Substitutions in a minibinder against Bursaphelenchus POP5

A helical lysine, with a long nonpolar stem and a charged tip, stands beside a hydrophobic patch on the ribonuclease P/MRP protein subunit POP5 from Bursaphelenchus. The site around it is mostly helical and extends onto a strand and a loop. A 67-residue minibinder with three helices lies across this surface. All structures and outcomes here are computed predictions, and none has been checked by experiment.

Target sequence: MVKVKHRYLLAEVIYDDPMTRNTATDLDIRNAIMNKVGMLHGDLGHASTQSSLQVKVCDSIFSVVVLRVASDALNYVSSSIPFVVSVGNSDAILRVLFQGSSMRTVEKKLIDFNLKLFYAKLQRKPHGDESNALRTAIARVTGSNVSHIKL

Starting binder: SEREEALEKRYDKAAKSFLKKFRSYGFSKKRSKQLAYIRLLYEFLDEIDDDATQKILLRVADRARKQ

The predicted pose of the binder on its target:
Amino acid sequence: MVKVKHRYLLAEVIYDDPMTRNTATDLDIRNAIMNKVGMLHGDLGHASTQSSLQVKVCDSIFSVVVLRVASDALNYVSSSIPFVVSVGNSDAILRVLFQGSSMRTVEKKLIDFNLKLFYAKLQRKPHGDESNALRTAIARVTGSNVSHIKL
Amino acid sequence: SEREEALEKRYDKAAKSFLKKFRSYGFSKKRSKQLAYIRLLYEFLDEIDDDATQKILLRVADRARKQ
């Protein structure tokens, strides 16, 4: 039996209307991608992708999804994602943040993504003593050295 | 104070909710705690208006990390 290798995509869901944030379901994400696979790659591309494409995570907290797909169908998915312009009933796009070989690497990248979001937000509140305490706390949790992150 | 108690309960409830959500995705316990910690701080950063509120938030976040 030949082992099926899988690839993982971490993508941000970016909504046109902030009021519709957190509305996408995993089924909505899957259907949006599969519709574009069918449009761009025909019935063969659609069939090849349909059996392996899974939405492993559909997270409203960070507005991200994690997709799992067989390696031999990855190109159908990755080439189709840029053409997604709606998810469910909402205007939205998908921005791929990371492609990897395991959920463990996705977990690490999700932490990195959330750190970037936090530091961007923190930079809008630049108070030396308070900012340093928060940076120190985050570094302790993530094992990151905040001294090389300029703010 | 009643205000500080209410804030701590609110942050604790949120931290537990975030942790449960990340665990439900199949993320490891360690990574789920890290994500919940970051998310708790991210969500409430704009509400920090004094040292007392910041200390409460960090205390709750540290508790969530250690669980």

In the starting model, the binder's Tyr42 and Asp46 meet that lysine, target Lys121. The binder's second helix runs along the middle of the site, its first covers the strand and loop, and its third lies near target Leu134 and Val141. Each round makes substitutions in the parent, meaning the best binder so far.

Round 1 combines Tyr37→Glu with Gln54→His and gives a poorer predicted binder. Tyr37, on the second helix, rests against target Ile138 and Val141, whereas glutamate reaches only Val141. On the third helix, His54 trades target Glu130 and Leu134 for Ala133. Thinner coverage of this nonpolar patch may be the cost, and neither substitution is kept.

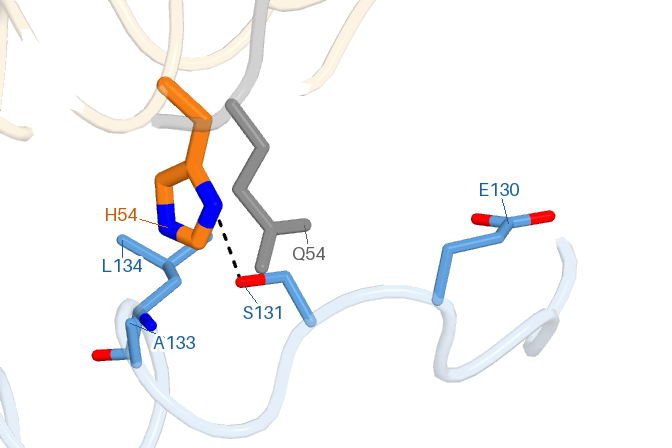
Gln54→His near target Glu130, Ala133 and Leu134, with the old side chain gray, the new one orange and target residues blue. The close-ups each come from a single predicted structure, whose polar contacts are dashed; some don't hold up in repeat predictions, and the text doesn't count them.

In round 2, Tyr37→Met and Asp46→Lys also make a poorer predicted binder. Methionine only grazes target Val141 and Thr142. Further along the second helix, the salt bridge from Asp46 to target Lys121 disappears, and the new lysine finds no steady partner, plausibly because it shares the charge of Lys121. Either loss could matter.

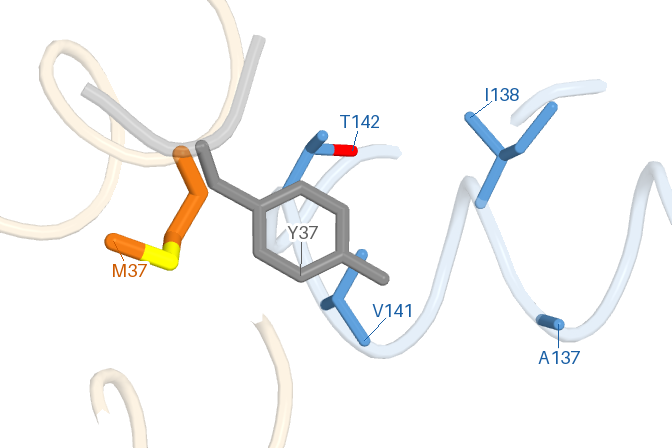
Tyr37→Met beside target Ala137, Ile138, Val141 and Thr142.

Round 3 tries Phe27→Glu with Arg31→Tyr, and the result is a much poorer predicted binder. In the parent, Phe27 sits in the loop after the first helix and nestles among target Val57, Met103, Glu107 and Leu110, while Arg31 lies against target Glu107, Lys108 and Ile111. The variant cannot be placed reliably, so its contacts are unknown. A carboxylate in a largely nonpolar spot next to another acid is a likely liability.

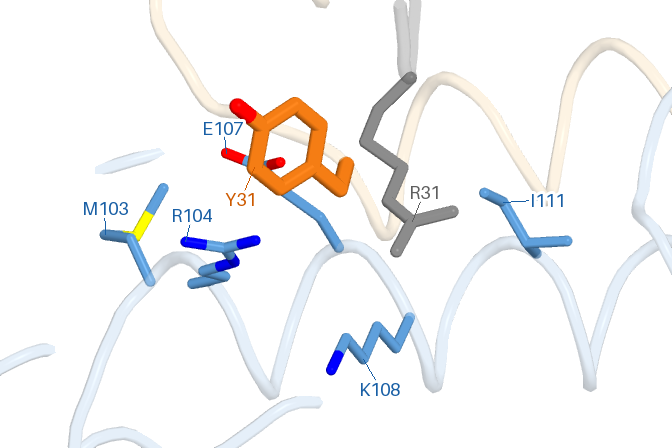
Arg31→Tyr, overlaid on the parent's pose, near target Glu107, Lys108 and Ile111.

Pairing Phe27→Glu with Leu41→Arg in round 4 again yields a much poorer predicted binder. The parent's Leu41, midway along the second helix, touches target Phe118 and Ile138, so both substitutions put charge where a hydrophobic side chain sat. No dependable pose emerges. The repeat casts suspicion on Glu27, though it is not tested alone.

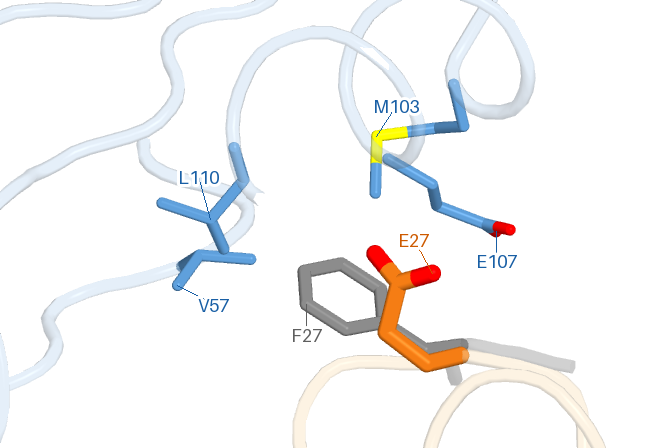
Phe27→Glu, overlaid on the parent's pose, among target Val57, Met103, Glu107 and Leu110.

Round 5 makes Arg39→Ser and Arg65→Met, and this variant is a much better predicted binder. Arg39, on the second helix, lies on target Ile61 and Phe62 and hydrogen bonds to the Ile61 backbone. Serine hardly reaches that loop, while binder Ile38 now meets target Phe62 and binder Arg31 forms a salt bridge with target Glu107. On the third helix, Met65 keeps the contact with target Val141 without bringing a charge to it. Less crowding at the loop or a better match to the valine could explain the gain. Both substitutions pass into the new parent.

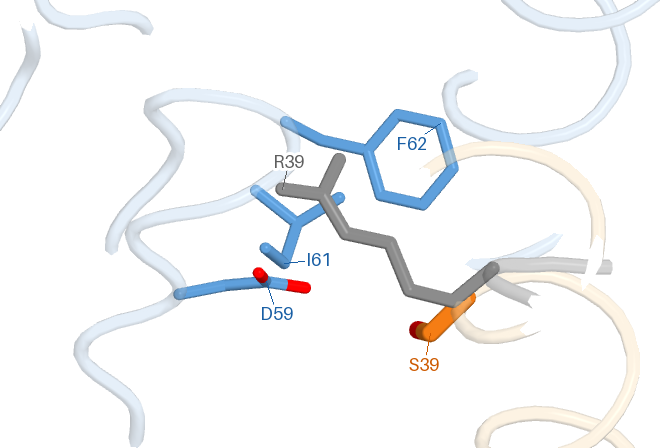
Arg39→Ser facing target Asp59, Ile61 and Phe62.

Tyr25→Phe, Leu35→Met, Tyr37→Trp and Asp46→Ser together produce a much poorer predicted binder in round 6. On the first helix, Phe25 lacks the tyrosine's hydrogen bond to the backbone of target Cys58, and Ser46 gives up the salt bridge to target Lys121. Met35 and Trp37 keep their predecessors' partners, but binder Ile38 and Leu41 come away from target Ile138. Looser central packing may add to the polar losses.

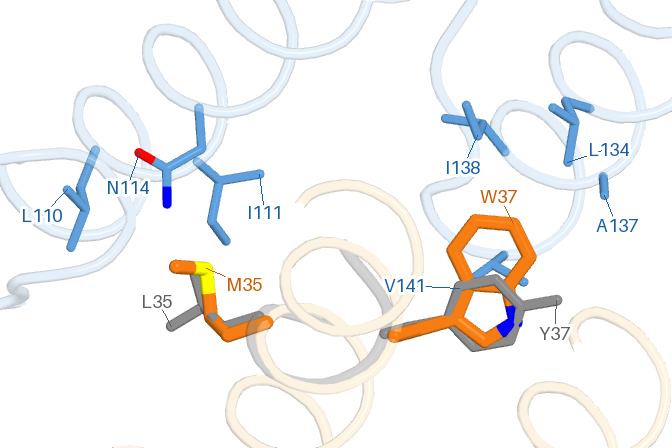
Tyr37→Trp and Leu35→Met with target Leu110, Ile111, Ile138 and Val141.

Round 7 brings Tyr25→Ala, Ile48→Gln, Asp51→His and Gln54→Phe, for a poorer predicted binder. Alanine gives up most of the contact with the target strand, and Gln48 loses a loop residue's light touch on target Lys125 and Leu134. His51 removes an acid from beside target Glu130, and Phe54 spreads over target Glu130, Ala133 and Leu134, but any benefit is outweighed.

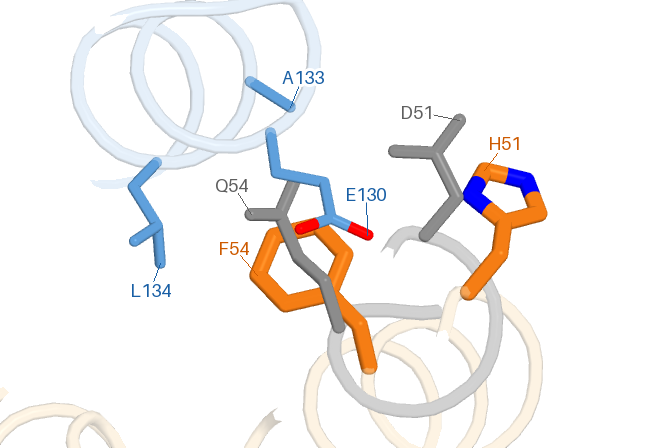
Gln54→Phe and Asp51→His near target Glu130, Ala133 and Leu134.

With Tyr37→Val and Ser39→Lys, the round 8 variant is a much poorer predicted binder. Valine holds target Val141 but loses Ala137 and Ile138. Lys39 gains a salt bridge to target Asp59, while binder Phe18 leaves target Ile61 and binder Arg31 loses its bridge to target Glu107. A new ion pair does not guarantee a better interface overall.

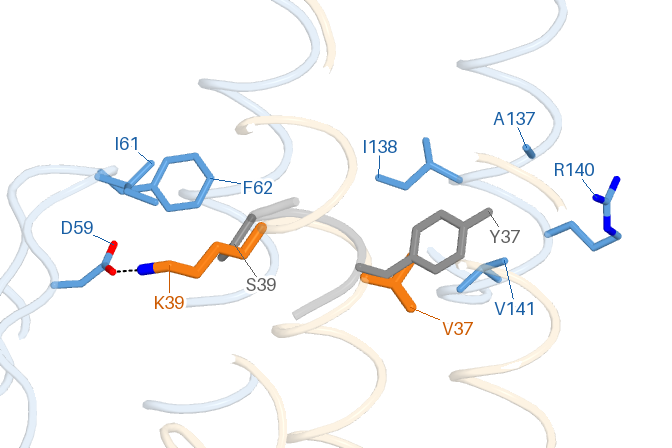
Tyr37→Val and Ser39→Lys with target Asp59, Ile61, Phe62, Ile138 and Val141.

Round 9, with Leu35→His and Met65→Ser, likewise gives a much poorer predicted binder. On the second helix, histidine touches the same target residues as leucine, Leu110 and Ile111, but a polar ring probably suits these aliphatic side chains less well. Ser65 no longer reaches target Val141. Both substitutions remove hydrophobic surface, and their effects cannot be separated.

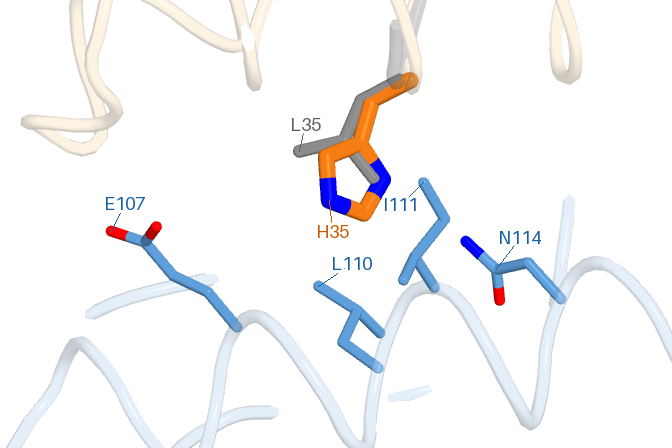
Leu35→His beside target Glu107, Leu110, Ile111 and Asn114.

Lys21→Arg and Met65→Tyr leave predicted binding about the same in round 10. On the first helix, either basic residue at position 21 merely skims the target near Asp59 and Ser60. Tyr65 covers target Val141 as methionine does, suggesting that more than one large, uncharged side chain can serve. The parent is retained.

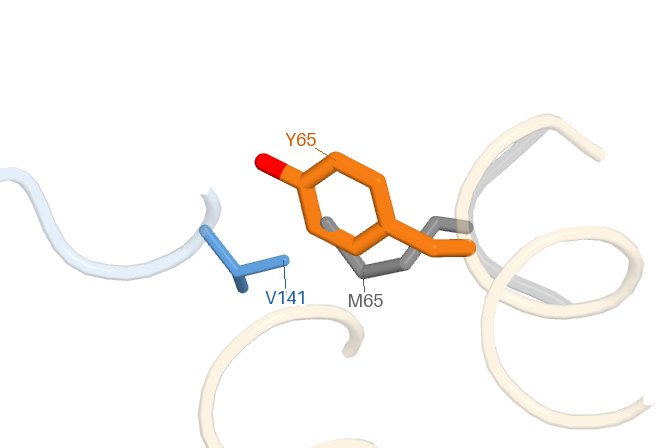
Met65→Tyr next to target Val141.

Round 11 introduces Lys21→Gln, Ser39→Lys, Leu41→Phe and Gln54→Val, and the variant is a comparable predicted binder. Phe41 adds target Leu134 and Ala137 to the leucine's contacts, and Lys39 again pairs with target Asp59. Against that, Gln21 has no lasting contact, Val54 keeps only target Glu130, and binder Ile38 leaves target Phe62. Gains and losses may cancel, and nothing is carried forward.

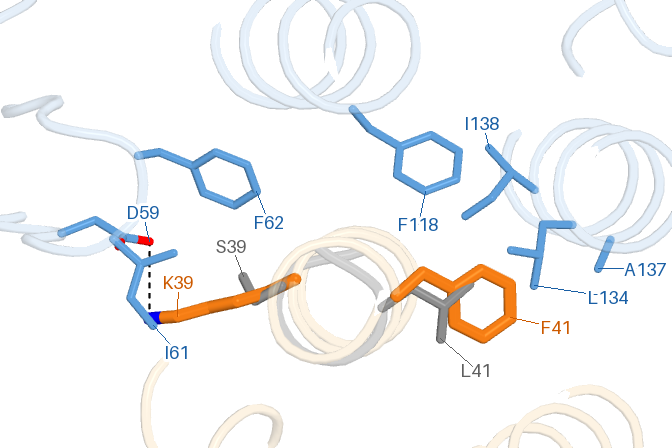
Leu41→Phe and Ser39→Lys with target Asp59, Phe62, Phe118, Leu134 and Ile138.

In round 12, Phe18→Val, Tyr25→Trp, Tyr42→Glu and Leu58→Asp make a much poorer predicted binder. The parent's Tyr42 spans target Ile61 and Phe62 in the loop and Leu117, Phe118 and Lys121 on a helix. Binder Phe18 covers target Ile61, and binder Leu58 covers target Leu134. The variant's placement is too uncertain to read, but acids facing these nonpolar surfaces are a plausible cause.

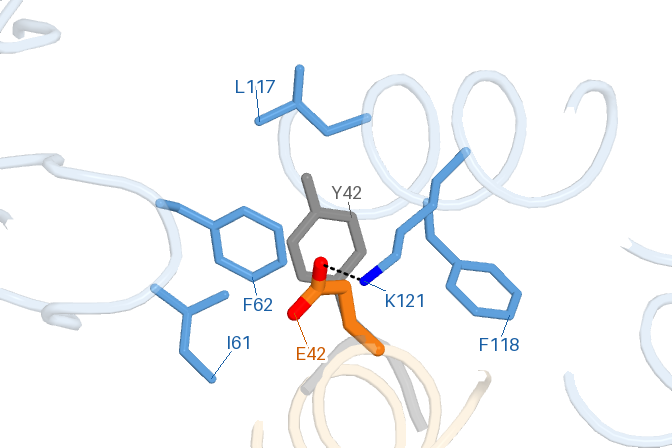
Tyr42→Glu, overlaid on the parent's pose, among target Ile61, Phe62, Leu117, Phe118 and Lys121.

Asp51→Glu and Leu58→Ile, in round 13, give neither a better nor a poorer predicted binder. Both lie on the third helix. Glu51 is still an acid near target Glu130, which it only brushes, and Ile58 touches target Ala133 and Ala137 as well as Leu134. The wider contact brings no clear return, and the parent stays.

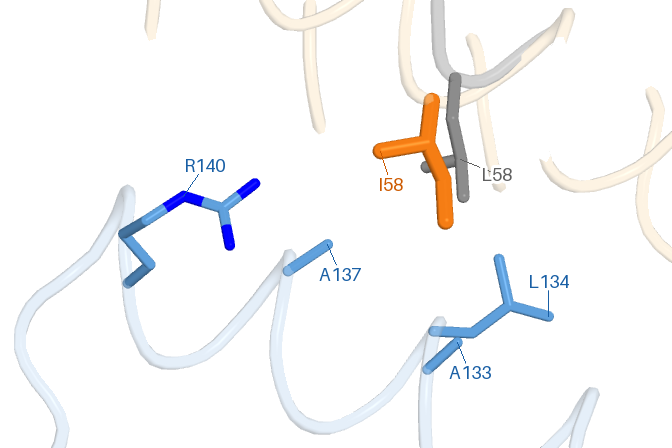
Leu58→Ile near target Ala133, Leu134, Ala137 and Arg140.

Round 14 joins Tyr25→Phe to Gln54→Val, with predicted binding essentially unchanged. Phe25 still lies on target Val57 and Cys58, and Val54 on target Glu130 and Leu134, but the hydrogen bonds from both positions to the target backbone are gone. These bonds appear dispensable, which points to the other substitutions as the likelier trouble in round 6. The pair is not adopted.

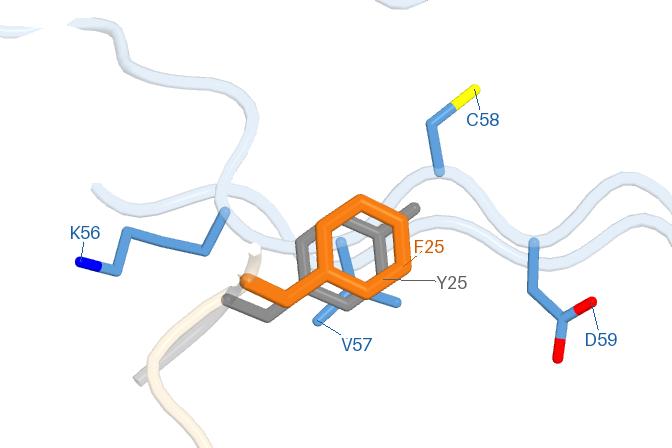
Tyr25→Phe along target Lys56, Val57, Cys58 and Asp59.

The round 15 variant carries Gln34→Lys, Tyr42→Ile, Asp50→Leu and Asp62→Leu and is a much poorer predicted binder. In the parent, Gln34 hydrogen bonds to the backbone of target Val141, Asp62 pairs with target Arg140, and Asp50 is peripheral. The variant has no trustworthy pose. Isoleucine probably cannot span the surface that Tyr42 covers, although the altered polar positions may also contribute.

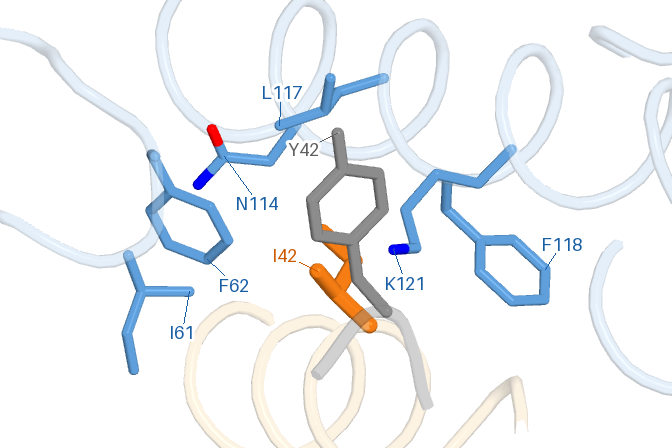
Tyr42→Ile, overlaid on the parent's pose, near target Phe62, Leu117, Phe118 and Lys121.

Tyr25→Lys with Gln54→Ala gives an equivalent predicted binder in round 16. Lys25 replaces aromatic packing with a salt bridge to target Asp26 and backbone-mediated hydrogen bonds to target Lys56 and Val57, apparently an even trade. Ala54 retains only a contact with target Glu130, further suggesting that the glutamine contributes little. The parent is unchanged.

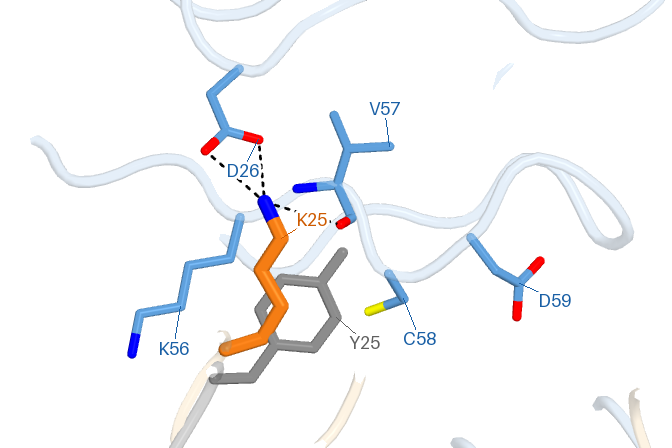
Tyr25→Lys with target Asp26, Lys56, Val57 and Cys58.

Round 17 applies Arg31→Glu, Ser39→Arg, Leu45→Tyr and Asp46→Asn, and a much poorer predicted binder results. Glu31 puts a like charge beside target Glu107 in place of a salt bridge, and neutral Asn46 loses the bridge to target Lys121. Arg39 pairs with target Asp59 and Tyr45 extends to target Leu134, yet these additions seem unable to offset the poorer charge matching at both ends of the second helix.

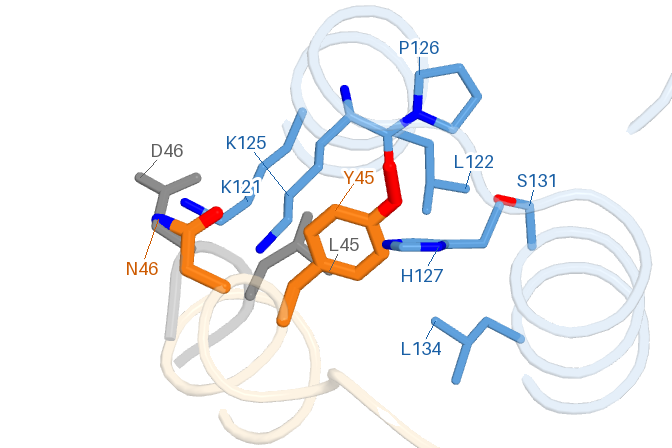
Leu45→Tyr and Asp46→Asn near target Lys121, Leu122, Lys125 and Leu134.

In round 18, Phe22→Tyr, Phe27→Ile, Arg31→Thr and Tyr37→Val make a better predicted binder. On the first helix, Phe22 scarcely meets target Asp59, whereas tyrosine rests against it and adds a hydrogen bond. The other side chains shrink: Ile27 keeps only target Glu107, Thr31 touches target Glu107 and Ile111 without a salt bridge, and Val37 keeps only target Val141. The new hydrogen bond is an appealing explanation, but no variant isolates it. All four substitutions enter the parent.

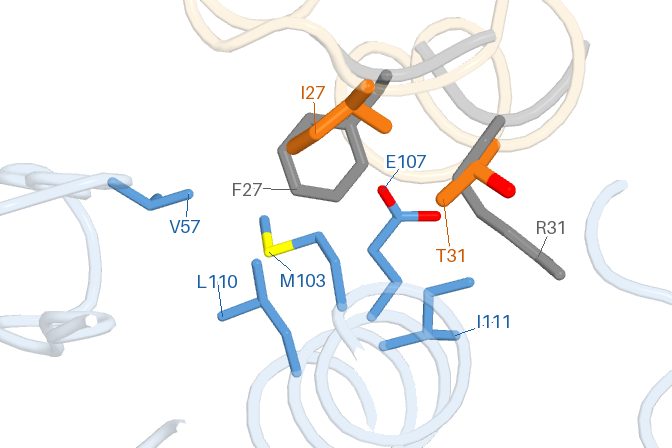
Phe27→Ile and Arg31→Thr with target Val57, Met103, Glu107 and Ile111.

Round 19 makes Tyr22→Phe, Ile27→Met, Tyr42→Trp and Glu43→Asn, giving a much poorer predicted binder. Phe22 loses the hydrogen bond to target Asp59, Met27 adds target Met103, and position 43 remains marginal. Trp42 keeps the tyrosine's neighbors but loses the backbone hydrogen bond to target Lys121, perhaps because its larger ring shifts the helix. These modest contact changes do not fully explain so large a drop.

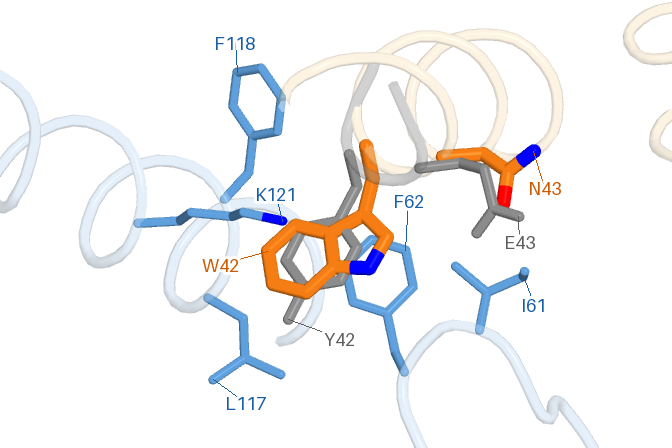
Tyr42→Trp and Glu43→Asn beside target Ile61, Phe62, Leu117, Phe118 and Lys121.

The best design overall comes from round 18. It carries Phe22→Tyr, Phe27→Ile, Arg31→Thr, Tyr37→Val, Arg39→Ser and Arg65→Met, has a confidently modelled interface, and is a much better predicted binder than the starting design.

Final binder: SEREEALEKRYDKAAKSFLKKYRSYGISKKTSKQLAVISLLYEFLDEIDDDATQKILLRVADRAMKQ

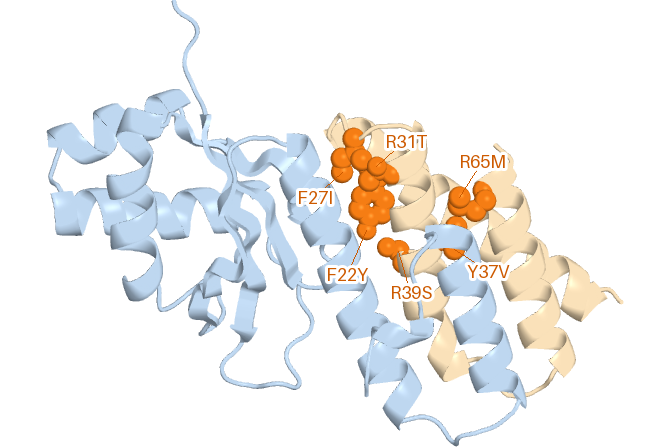
The whole final complex, with the target pale blue, the binder pale orange and side chains that differ from the start as orange spheres.

The predictions favor a hydrophobic stripe along the binder's second helix, formed by Leu35, Ile38, Leu41, Tyr42 and Leu45. Tyr42 links the target's Ile61 and Phe62 loop to the helix bearing Lys121, and binder Asp46 pairs with target Lys121 and Lys125. Every variant that replaces Leu35, Tyr42 or Asp46 is a poorer predicted binder, although each also has other substitutions.

Around that stripe, the favored binder has a small serine at position 39, a sizeable uncharged side chain at 65 against target Val141, and a tyrosine at 22 that hydrogen bonds to target Asp59. Binder positions 21, 25 and 54 accept several chemistries. Position 37 seems to depend on context, since valine appears in both a better and a much poorer predicted binder. The predictions argue against introducing charge at the hydrophobic positions 27, 41, 42 and 58, placing a polar ring at 35, or bringing an acid close to target Glu107.